The starting design is a 94-residue minibinder with three helices, and its target is a bacterial DUF3224 domain-containing protein. The binder's first helix lies across the target's strands and neighbouring loops.

Target sequence: MRHATGAFDVQITPRRLDGPAREETLGRFDLDKVYHGALEGTGKGQMLTAGSPEEGSAAYVALERFQGKLDGREGAFTLMHGGTMSPAGQTLQVTVVPGSGDGELAGISGTLEIRIEGRDHFYDLAYELPAKP

Starting binder: PSIVERKLIELEYILYHLALYLAPYVAFDIPMSAETLKKFEKQFKWGKEEVEKYRKDNSSEMSEDQIKRAEKMESILRKVFKVLEKERKKLEAQ

Computed backbone of the complex, before any changes:
Amino acid sequence: MRHATGAFDVQITPRRLDGPAREETLGRFDLDKVYHGALEGTGKGQMLTAGSPEEGSAAYVALERFQGKLDGREGAFTLMHGGTMSPAGQTLQVTVVPGSGDGELAGISGTLEIRIEGRDHFYDLAYELPAKP
Amino acid sequence: PSIVERKLIELEYILYHLALYLAPYVAFDIPMSAETLKKFEKQFKWGKEEVEKYRKDNSSEMSEDQIKRAEKMESILRKVFKVLEKERKKLEAQ
């Protein structure tokens, strides 16, 4: 079990702000990240949200493709996000999608924790790579 | 459904959907670009004006339920404008 840590910059872009179709029940965003530290590269993906704005509660899911370097190894992998938001707090689970690694990151597995301090977003990716033959 | 009810449903869908789009920026302290903020400001200003017009045009015909629903939209709009003001100040401080 290895740990890769650092910070990321994040931007979300709403796919529609000029009024919903009557049948639209989900928020949809493009997700863009730049990772610094042990991860050096970009994350690109999409996010869906649903919930009750008047109750201050929501859930979100996202799929994000990381491309770049992890501890000097070049490759890519996909992260799956699931979480909830409420006045009482939030839950968050971010997991490497099995089989999604490529390049020098083929076979990667792991989970990613996010910590927010003011404006700063930090990550801790706990990961494993298969032994080389 | 009446014309009064159909318009109220339409305003509710639009405003609550826009508010849902704002929530992740607040929940995760995600920076908002100037372009995105302008879009939110434009849409929510339009929404505030539409709710005001709706109340003015229909006040004598609104049921108690319809009045409460309009008041709920107004409450959400007040919270939204506080958020947008904070985001505007963040951008101007840069």

On that helix, Tyr21, Pro24 and Tyr25 gather around the target's Phe29, while Phe28 reaches the target's Tyr60. The following loop and the second helix cover a hydrophobic stretch of the target running from Val10 to Leu17.

All structures and binding effects here are computed, not measured. Each design is compared with the parent sequence, the best so far, and its mutations carry forward only if it ranks higher.

The first design, I30A, shortens a binder loop residue that rests against the target's Val10 and Ile12. When introduced into this binder, it has essentially no predicted effect on binding. Alanine still reaches Ile12, which suggests that the Val10 contact is dispensable.

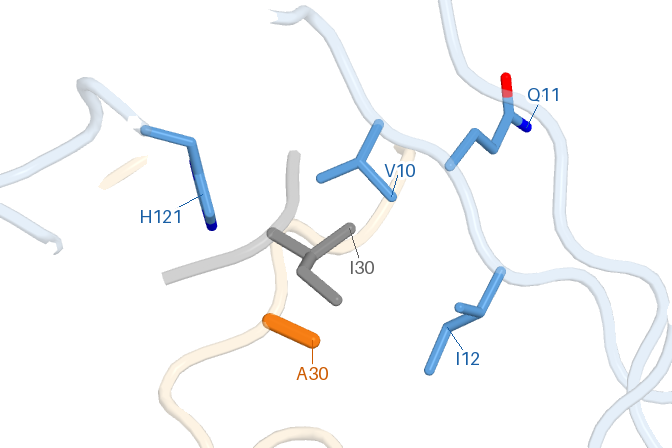
I30A near the target's Val10 and Ile12, with the old side chain in gray, the new one in orange and target residues in blue. Throughout, dashed lines are the polar contacts of just the one model drawn; only those that persist from model to model count as bonds in the text.

S33N changes a loop serine that only grazes the target's Gln11. Modelled in complex with the target, the variant seems no different as a binder. Asparagine makes the same glancing contact, so there is probably little at stake here.

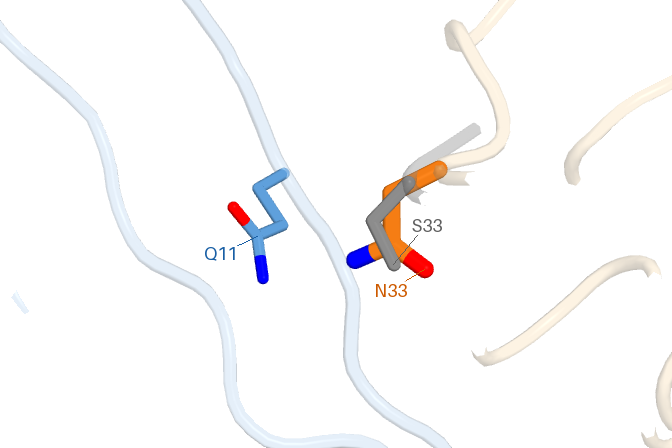
S33N beside the target's Gln11.

Next come Y25F and F28L together. Tyr25 lies against the target's Ile12 and Phe29 and hydrogen-bonds to the Ile12 backbone, while Phe28 meets the target's Tyr60, Met85 and Gln90. The prediction is a binder on par with the parent sequence. Phe25 retains Ile12, and Leu28 retains Tyr60 and a backbone hydrogen bond to the target's His121, which may be enough.

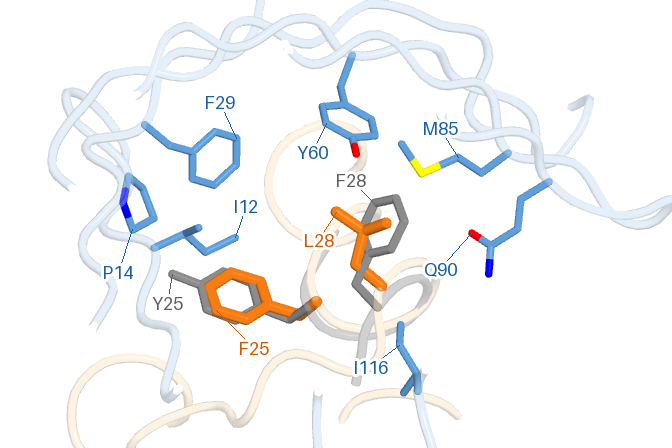
Y25F and F28L among the target's Ile12, Phe29, Tyr60 and Met85.

Y16R replaces a first-helix tyrosine that brushes the target's Pro53. In this binder, it is predicted to improve binding, and it joins the parent sequence. The arginine only skims the target's Glu24, so direct contacts do not explain the gain. A positive charge may simply suit these acidic target loops.

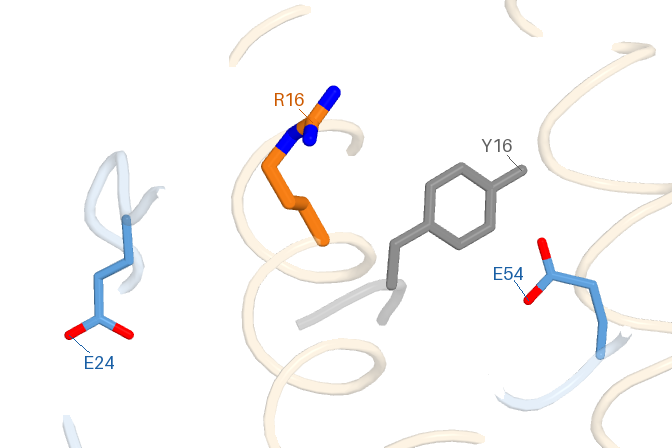
Y16R with the target's Glu24 and Glu54.

Y13R arrives paired with D29G. Tyr13, on the first helix, leans on the target's Arg22 and Glu23, and Asp29, in the loop, sits loosely by the target's Ile116, Gly118, Arg119 and His121. The modelled variant appears to bind about as well as before. Arg13 forms a salt bridge with Glu23, and Gly29 falls short of Ile116. A salt bridge from binder Lys79 to target Glu55 disappears, possibly offsetting the new one.

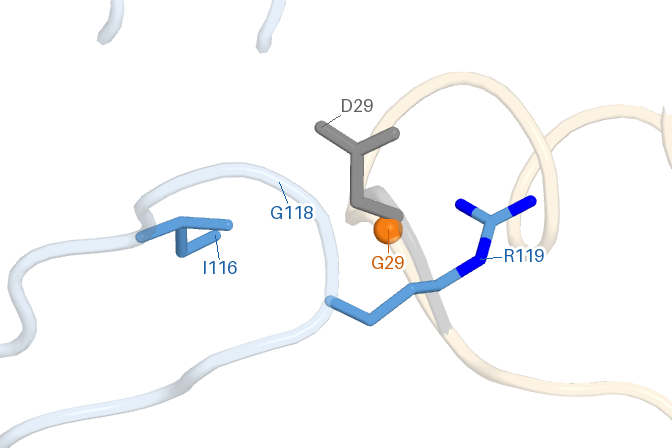
D29G near the target's Ile116, Gly118 and Arg119.

Y25I returns to the tyrosine that contacts the target's Ile12 and Phe29 and bonds to the Ile12 backbone. The computed outcome is a far looser binder than the parent sequence. Isoleucine touches both residues but lacks the hydrogen bond. Phenylalanine lacked it too and was tolerated alongside F28L, so the likelier problem is trading a flat aromatic ring for a branched side chain. Tyr25 stays.

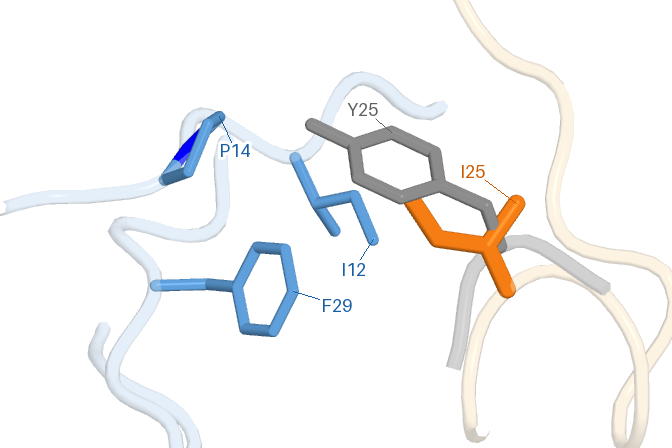
Y25I against the target's Ile12, Pro14 and Phe29.

A23W enlarges a first-helix alanine that sits against the target loop of Gly51, Ser52 and Pro53. Once introduced, it is expected to strengthen binding, and it is kept. Tryptophan holds on to Pro53 and extends to the target's Thr49, Ala58, Ala59 and Met85. Its broad ring presumably buries strand surface that a methyl group cannot reach.

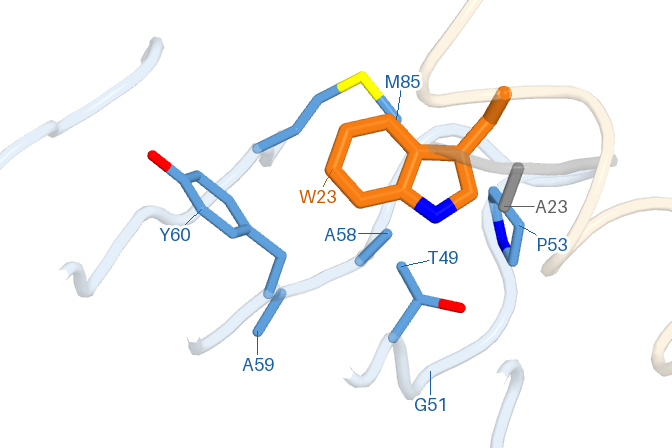
A23W among the target's Thr49, Pro53, Ala58, Ala59 and Met85.

Y21F removes a hydroxyl from the first helix. Tyr21 nestles among the target's Pro14, Arg16, Leu17, Gly27, Arg28 and Phe29, hydrogen-bonding to the backbone of both arginines. Modelled with the target, this variant is seemingly a weaker binder. Phenylalanine keeps only Pro14, Gly27 and Phe29 and cannot form those bonds, which suggests that the hydroxyl anchors the ring. Tyr21 remains.

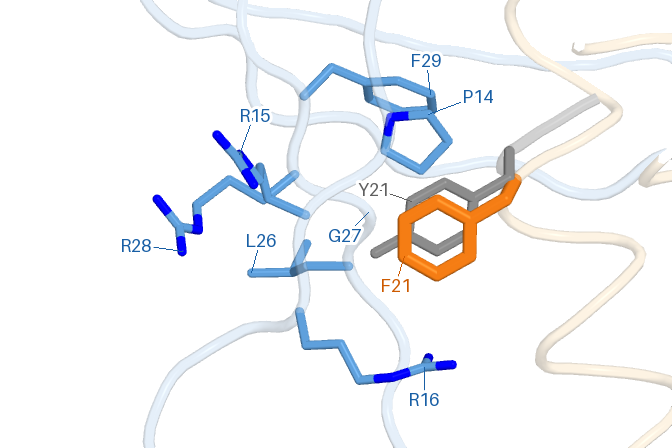
Y21F with the target's Pro14, Arg16, Gly27, Arg28 and Phe29.

L18P puts proline into the first helix, in place of a leucine at the fringe of the target's Leu17. Predicted binding is level with the parent sequence. Proline is just as peripheral. Binder His17 gains a hydrogen bond to the backbone of target Arg16 as Tyr21 loses its own. Proline usually strains a helix, and the contacts do not explain why it is tolerated here.

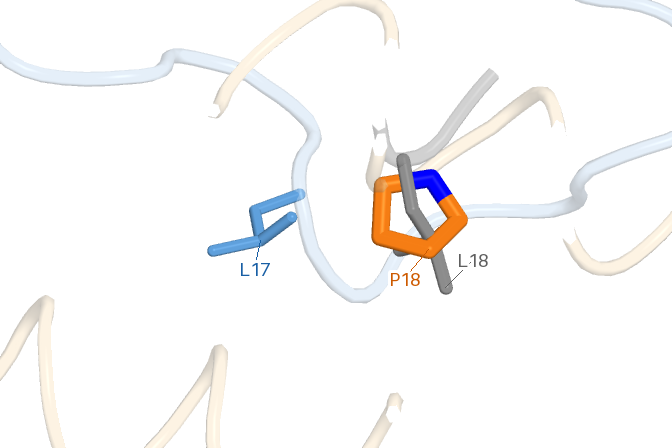
L18P beside the target's Leu17.

W23M swaps out the tryptophan that spans the target's Thr49, Pro53, Ala58, Ala59 and Met85. In this binder, the mutation is predicted to impair binding, so Trp23 stays. Methionine touches the target's Ser52, Pro53, Gly56 and Ala58 but gives up the other strand contacts. Like alanine, it apparently covers too little of this patch.

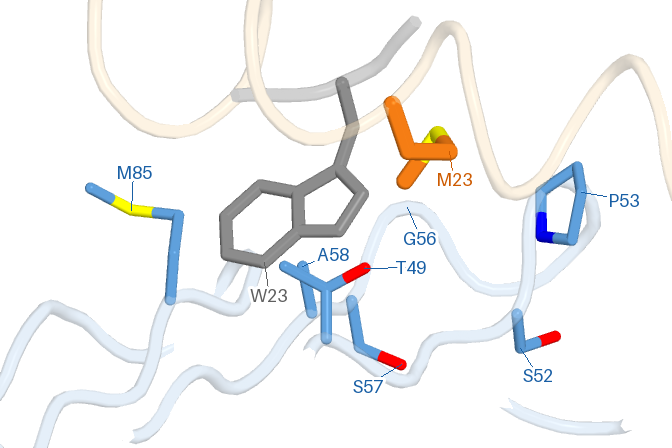
W23M near the target's Thr49, Ser52, Pro53, Ala58 and Met85.

E10R reverses the charge of a first-helix glutamate that forms a salt bridge with the target's Arg22. The modelled variant looks like a stronger binder and becomes the parent sequence. Arg10 has no settled partner in this model, so its contacts offer no explanation. Elsewhere, Tyr21 shifts a hydrogen bond from the backbone of target Arg16 to that of Arg15. The acidic residues around Arg22 may favor a more positive binder.

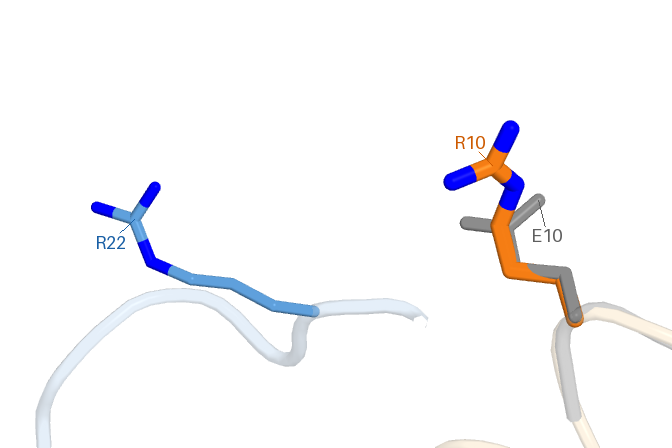
E10R beside the target's Arg22.

D29G now appears alone, removing a loop side chain that rests on the target's Ile116. It is computed to be about as tight as the parent sequence. Glycine only skirts the target's Gly118, Arg119 and His121, implying that the Ile116 contact adds little.

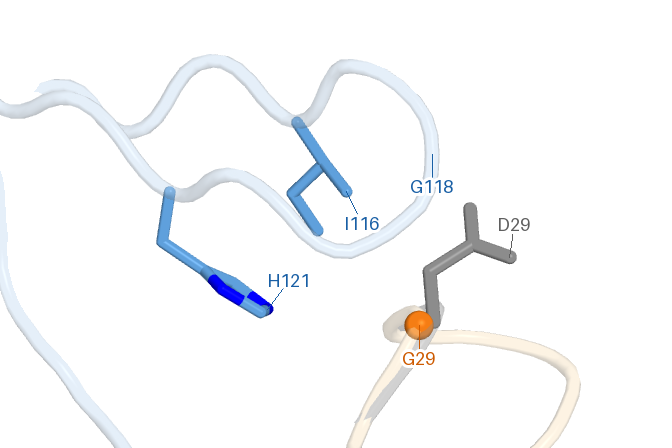
D29G with the target's Ile116, Gly118 and His121.

Y25F returns, this time with K90R. Tyr25 still contacts the target's Ile12 and Phe29 and bonds to the Ile12 backbone, while Lys90, on the third helix, lies against the target's like-charged Arg119. Introduced together, they are predicted to improve binding, and both carry forward. Phe25 gives up the hydrogen bond and settles on the target's Ile12 and Pro14, and Arg90 stays beside Arg119. A nonpolar ring may suit the Ile12 patch, but neither mutation is tested alone, so neither can take the credit.

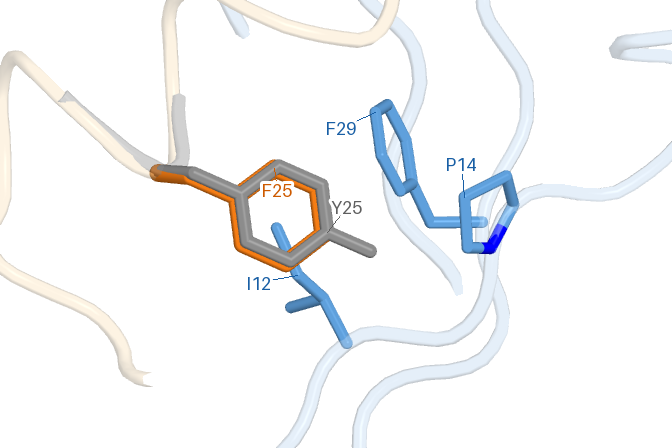
Y25F against the target's Ile12, Pro14 and Phe29.

Another design combines D29G with K39L. Asp29 touches the target's Ile116, and Lys39, on the second helix, just reaches the target's Leu17. In the modelled complex, binding seems unchanged. Leu39 makes fuller contact with Leu17, while Gly29 loses Ile116 and the binder's Tyr13 and His17 lose hydrogen bonds to the target. These changes may cancel out.

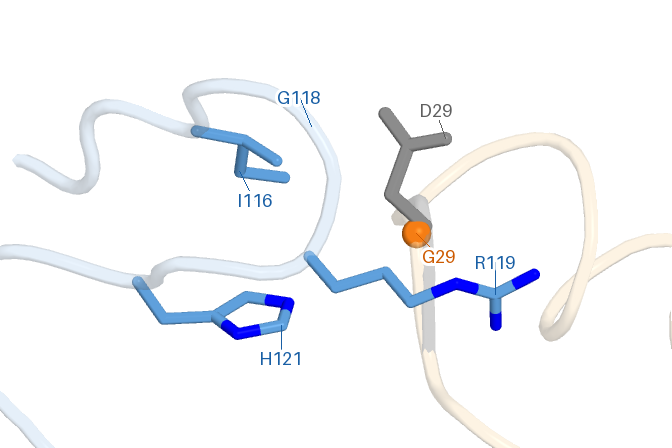
D29G beside the target's Ile116, Gly118, Arg119 and His121.

P31K replaces a loop proline in faint contact with the target's Val10 and Arg119. The predicted result is a binder comparable to the parent sequence. Lysine moves against Arg119 as the binder's Arg90 loses that contact, which looks like an even trade.

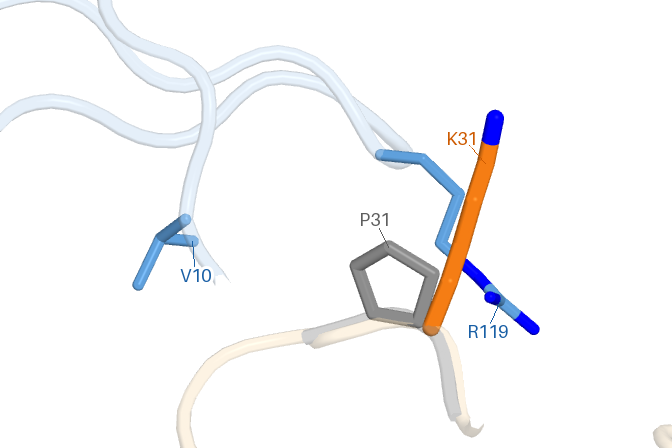
P31K near the target's Val10 and Arg119.

I30M revisits the loop isoleucine lying on the target's Val10 and Ile12. Placed in this binder, it is expected to weaken binding, so Ile30 stays. Methionine touches the same residues, leaving no clear local explanation. Farther away, the binder's Arg16 loses the contacts it has by now made with the target's Ser52 and Glu54. Since alanine was tolerated in the starting design, the longer side chain may be nudging the binder out of position.

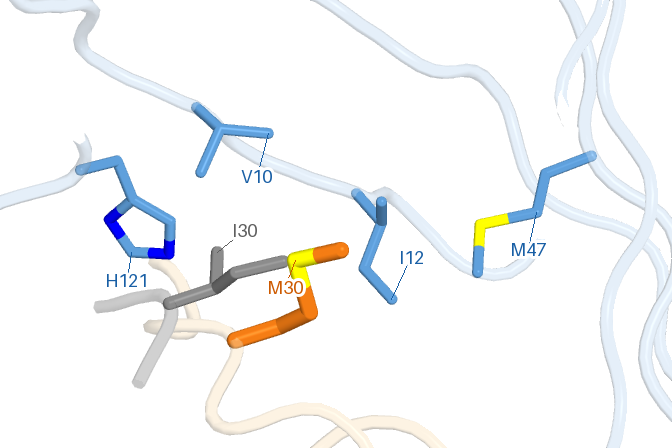
I30M among the target's Val10, Ile12, Met47 and His121.

D29G is tried alone on the current parent sequence, where Asp29 still meets the target's Ile116. Modelled with the target, the variant seems neither stronger nor weaker. Glycine again has only slight contact with the target's Gly118, Arg119 and His121, consistent with a side chain that matters little.

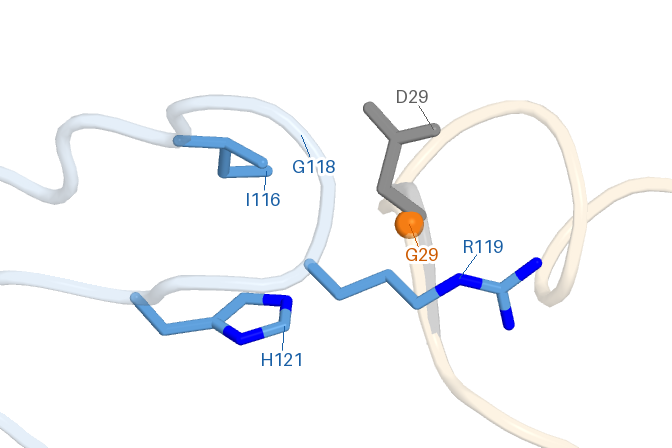
D29G near the target's Ile116, Gly118, Arg119 and His121.

The best design overall carries E10R, Y16R, A23W, Y25F and K90R. It is predicted to bind far better than the starting design, and its interface is modelled with confidence.

Final binder: PSIVERKLIRLEYILRHLALYLWPFVAFDIPMSAETLKKFEKQFKWGKEEVEKYRKDNSSEMSEDQIKRAEKMESILRKVFKVLEKERKRLEAQ

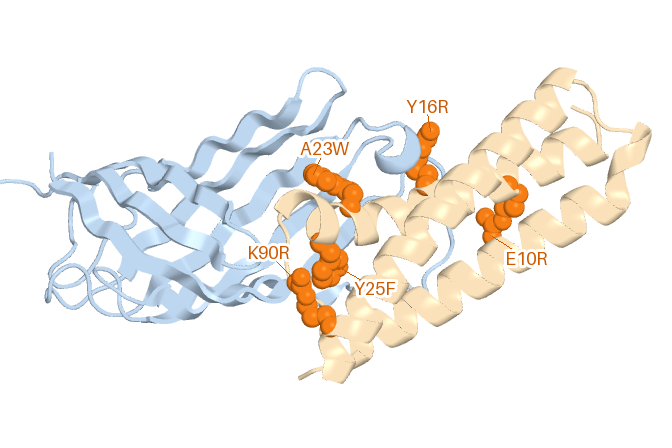
The final complex, with the target in pale blue, the binder in pale orange and side chains that differ from the start as orange spheres.

For this target, the predictions favor a helix that presents aromatic side chains to the strands and adjoining loops. Binder position 21 does best with tyrosine, whose hydroxyl reaches the target backbone, and position 23 with tryptophan, which stretches from the target's Pro53 onto its strands. Position 25 calls for a ring but can do without the hydroxyl. The binder's Leu20, Pro24, Phe28 and Ile30 complete the hydrophobic face.

At the edge, arginine is favored at binder positions 10 and 16, near the target's acidic residues. In the final model, Arg10 hydrogen-bonds to the backbone of target Ala21, and Arg16 forms a salt bridge with target Glu54. Binder loop positions 29, 31 and 33 are indifferent to the changes tried. The predictions argue against removing the hydroxyl at 21, shrinking the tryptophan at 23, putting isoleucine at 25 or putting methionine at 30.